Shaping a minibinder against a Moraxella PIN domain protein

The target is a PIN domain-containing protein from Moraxella nonliquefaciens.

Target sequence: MYLLDTHIVIWLAQEPQKLNERLKALPLNKSIKVYFSTVNLWEVTIKKALGKADFDIDVKLLYQHLIENWYVQLPVLSRHCLLVQNLPLYHKDPFDKLIIAQTMSENFTLITKDTIISQYPNLKLF

The binder is a 67-residue minibinder that starts as: SAERRRIYEWMAEKYEELFRLWERYERAFDAGDDRAANRAQGEFLRLLLEIQRRWGEFQERQARRRQ

The site spans helical target residues, including W42, I46, L50, C81, P94 and F95, and loops carrying V76, L89 and K92. All structures and outcomes here are computed, not measured. Each design alters the baseline, meaning the best binder so far.

Would you keep or drop the design with E to D at position 26 and D to L at position 34? Either way, predicted binding hardly shifts, so the baseline stands. The shorter D26 only grazes target K92, while L34 rests on target L89 as the aspartate did. Binder A37 leaves L89, and binder N38 loses its hydrogen bond to target K97.

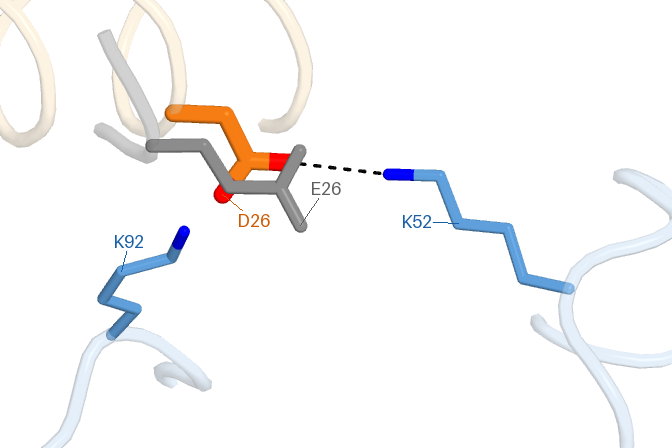
E to D at position 26 near target K52 and K92, with the old side chain gray, the new one orange and target residues blue. Each close-up shows one of several predicted models, with close polar atoms joined by dashes; only those that persist from model to model count as bonds in the text.

Do E to F at position 26 and A to V at position 37 sacrifice binding strength? Yes, predicted strength falls, and both are discarded. E26 lay against target K92 and A37 against target L89. The variant has no reliable placement, so crowding by the larger side chains is only a guess.

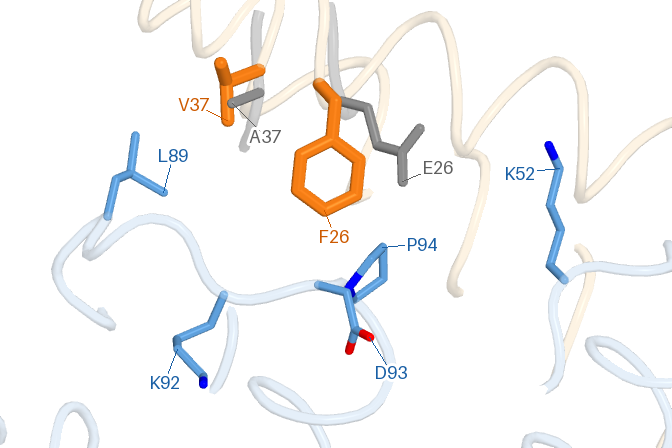
E to F at position 26 and A to V at position 37, with target K52, L89, K92, D93 and P94.

What do Y to F at position 25 and N to R at position 38 do to binding? They enhance predicted binding and enter the baseline. Lacking a hydroxyl, F25 gives up a hydrogen bond to the backbone of target H91, and also leaves P94, but stays against L89 and K92. The long R38 trades a bond to target K97 for bonds to the backbone of Q85 and L87, and lies along L89. Binder Q41 gains bonds to target V84 and Q85. This network may explain the gain, though neither change is tested alone.

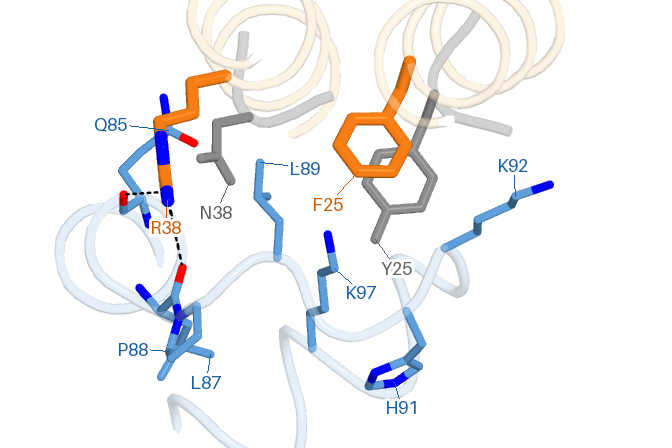
Y to F at position 25 and N to R at position 38, with target Q85, L87, P88, L89, H91, K92 and K97.

Could you tell me whether F to Y at position 19 and L to A at position 48 improve or spoil binding? They are predicted to spoil it badly and are rejected. F19 sat against target L50 and K52, and L48 against target W42. An added hydroxyl or lost nonpolar bulk could be responsible, but no dependable pose emerges to show which.

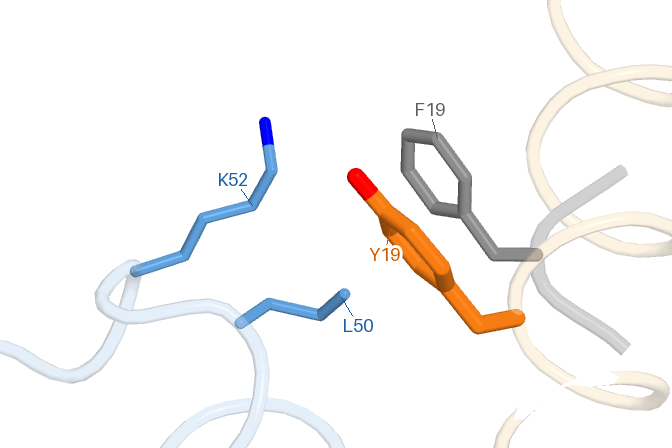
F to Y at position 19, with target L50 and K52.

Is the design with L to H at position 18 and L to V at position 49 predicted to bind more strongly? No, it appears weaker, so the baseline stays. L18 only brushed target I46, whereas H18 packs against I46 and W42 and hydrogen bonds to W42. The shorter V49 loses target V76 and scarcely reaches C81, and binder W22 leaves target F95. The lost packing may outweigh the new bond.

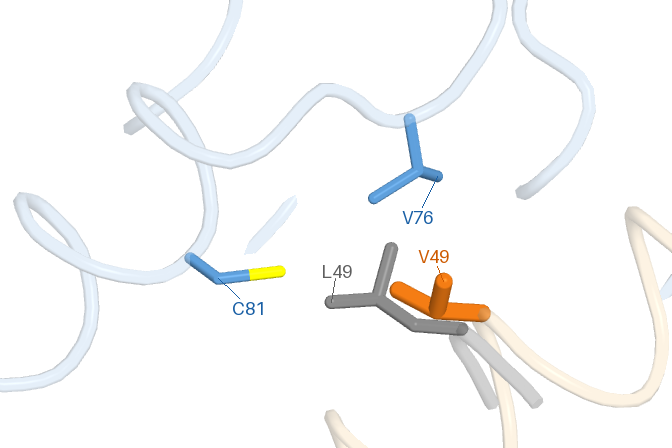
L to V at position 49, with target V76 and C81.

Would you keep or drop R to A at position 35 with F to S at position 44? Keep them; predicted binding improves, making this the baseline. Position 35 has no lasting target contact before or after. S44 gives up the ring's contact with target P94, while binder W22 gains target I46. Removing bulk may let the neighboring tryptophan settle, but the credit cannot be divided.

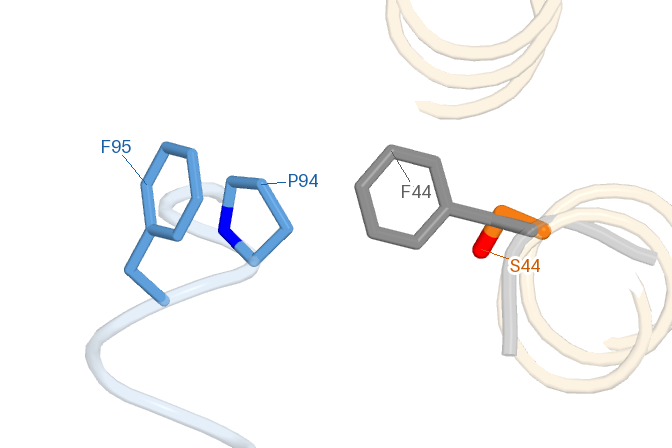
F to S at position 44, with target P94 and F95.

Do Q to E at position 41 and L to A at position 48 cost binding strength? Yes, the predicted loss is large, and neither is kept. Q41 bonded to target Q85, K97 and the backbone of V84, while L48 covered target W42. Glutamate lacks the amide's hydrogen bond donor and alanine offers little surface, though the pose is too uncertain to confirm either explanation.

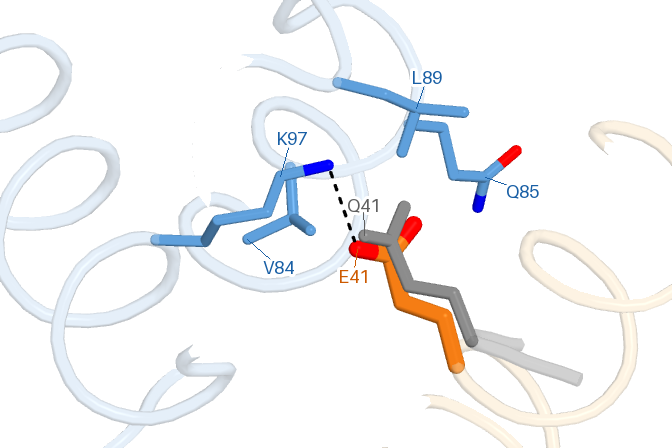
Q to E at position 41, with target V84, Q85, L89 and K97.

How do Y to L at position 15 and S to F at position 44 affect binding? They greatly impair predicted binding, leaving the baseline in place. The Y15 ring spanned target T45, I46 and A49, but leucine reaches only I46. F44 adds contact with target P94 and F95, which either fails to compensate or is itself unhelpful.

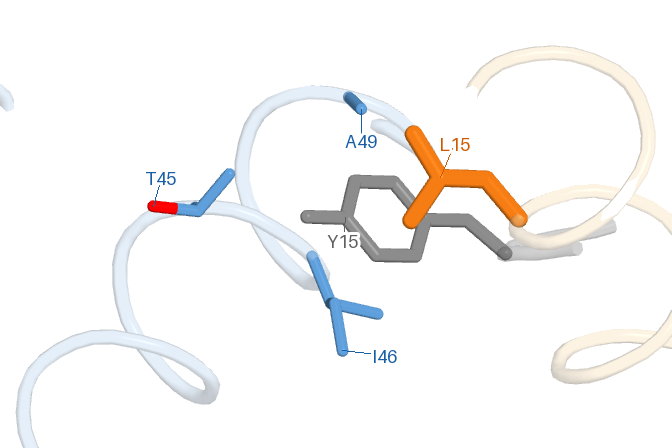
Y to L at position 15, with target T45, I46 and A49.

Do W to K at position 22 and S to F at position 44 tend to improve or spoil binding? They spoil it severely in the prediction and are set aside. K22 keeps target P94 and F95 but loses I46, and F44 joins it on P94 and F95. Binder R38 and Q41 also lose part of their hydrogen bonding. A flexible, charged lysine is probably a poor substitute for a broad ring on this nonpolar patch.

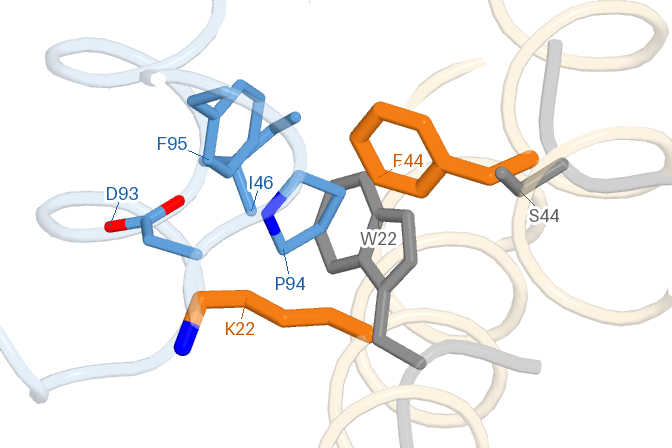
W to K at position 22 and S to F at position 44, with target I46, D93, P94 and F95.

Is the design with Y to E at position 8 and E to D at position 26 predicted to bind more strongly? Yes, it appears stronger and becomes the baseline. Position 8 makes no steady target contact either way, and D26 lies against target K92 as E26 did. The contacts do not explain the gain, and D26 appeared earlier in a neutral pair.

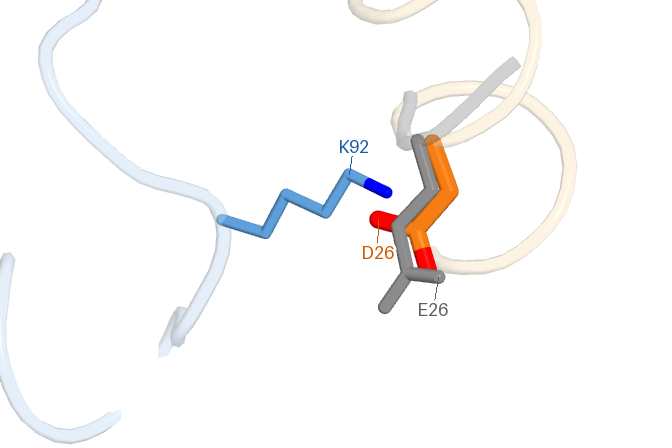
E to D at position 26, with target K92.

On this baseline, would you keep or drop W to K at position 22 with S to F at position 44? Drop them; predicted binding suffers heavily. Again K22 loses target I46, and F44 meets target P94 and F95. This time the bonds of binder R38 and Q41 survive, suggesting that the trouble lies near the changed residues.

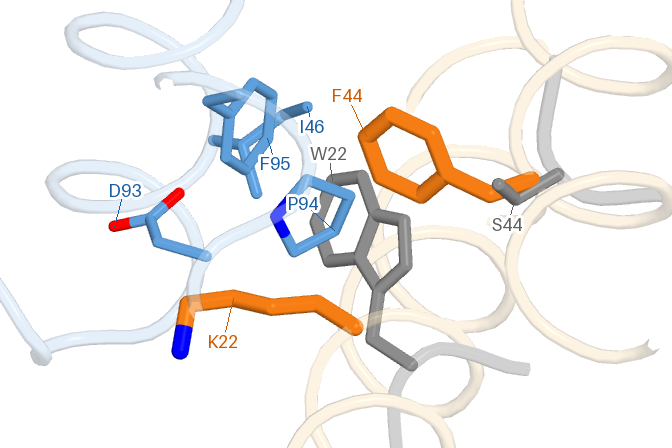
W to K at position 22 and S to F at position 44, with target I46, D93, P94 and F95.

Do Y to L at position 15 and S to F at position 44 sacrifice strength on this baseline? Yes, predicted strength drops sharply, and both are discarded. Y15 covered target T45, I46 and A49, while S44 had no steady partner. The variant cannot be placed with confidence, so its new contacts are unknown.

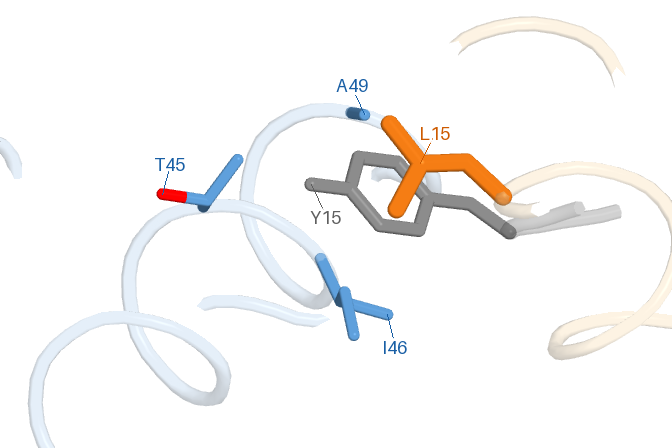
Y to L at position 15, with target T45, I46 and A49.

What do Q to E at position 41 and S to F at position 44 do to binding? They strongly impair predicted binding and are not carried forward. E41 forms a salt bridge with target K97 but loses the bonds to Q85 and the V84 backbone. F44 packs against target P94 and F95, while binder W22 shifts from target I46 toward K47, K92 and D93. That shift fits the idea that the two rings compete for room.

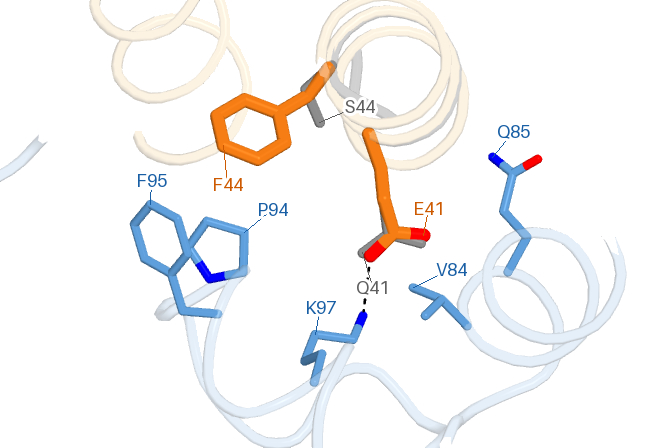
Q to E at position 41 and S to F at position 44, with target V84, Q85, P94, F95 and K97.

Could you say whether F to E at position 29 and L to F at position 48 help or harm binding? They are predicted to harm it greatly, so the baseline holds. F29 lay across the target loop from L89 to K92, and L48 against target W42. Glutamate removes a broad nonpolar face and F48 may be too bulky, but without a trustworthy pose both ideas remain inferences.

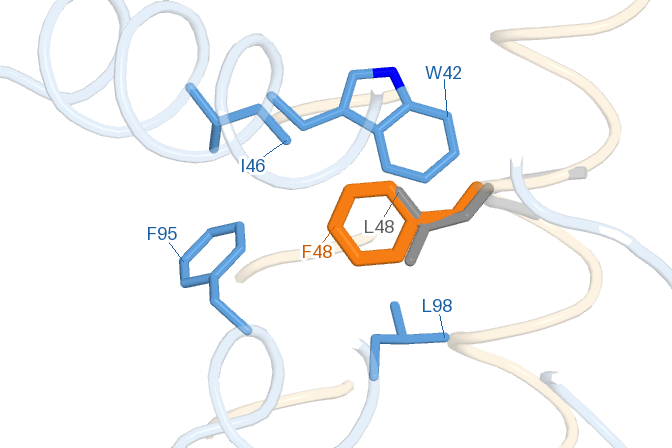
L to F at position 48, laid onto the earlier design's pose, with target W42, I46, F95 and L98.

Is the design with Q to E at position 41 and L to A at position 48 predicted to bind more strongly than this baseline? No, it appears far weaker and is dropped. E41 again pairs with target K97 at the expense of bonds to V84 and Q85. A48 still touches target W42, presumably over less area, and binder Y15 loses target A49. New contacts from binder Q52 to target T38 and P75 do not appear to compensate.

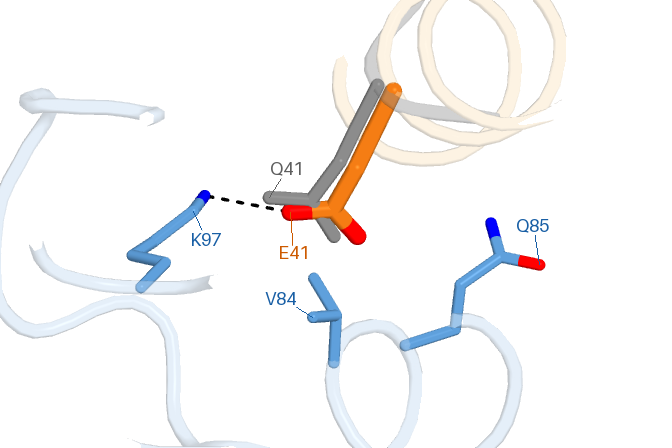
Q to E at position 41, with target V84, Q85 and K97.

Would you keep or drop Y to L at position 15 with F to Y at position 19? Drop them; predicted binding suffers badly. L15 holds only target I46, losing T45 and A49, while Y19 retains the phenylalanine's contacts with target L50 and K52. Lost coverage at position 15 is the visible difference, although the new hydroxyl may also matter.

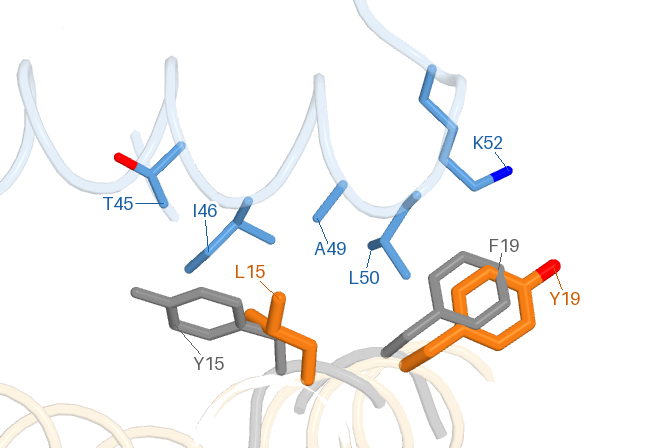
Y to L at position 15 and F to Y at position 19, with target T45, I46, A49, L50 and K52.

The best design overall carries E8, F25, D26, A35, R38 and S44. It is predicted to bind far better than the start, with a confidently modelled interface.

Final sequence: SAERRRIEEWMAEKYEELFRLWERFDRAFDAGDDAAARRAQGESLRLLLEIQRRWGEFQERQARRRQ

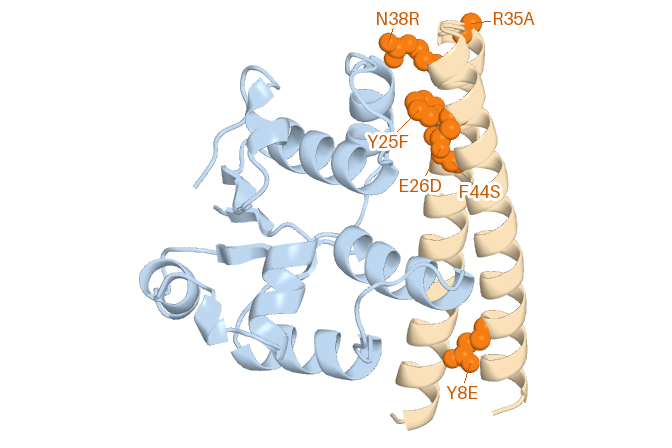
The final complex, with the target pale blue, the binder pale orange and side chains that differ from the start as orange spheres.

What does this target want from a binder? On the binder's first helix, the predictions favor broad aromatic rings: Y15 over target T45, I46 and A49, F19 against L50 and K52, W22 across I46, P94 and F95, and F25 and F29 along the L89 to K92 loop. Acidic binder residues D26 and D30 accompany target K92, with D30 forming a salt bridge.

On the second helix, they favor a long hydrogen bond donor at position 38 for the backbone of target Q85 and L87, a neutral amide at 41 and a small residue at 44. Leucines at 45, 48 and 49 cover the nonpolar surface around target W42, V76, C81 and L98, and binder Q52 bonds to the V76 backbone.

The predictions disfavor shrinking Y15 or L49, resizing L48, adding a hydroxyl at 19, placing charge at 22, 29 or 41, and restoring a ring at 44. Because every change comes paired with another, these preferences describe combinations more securely than single residues.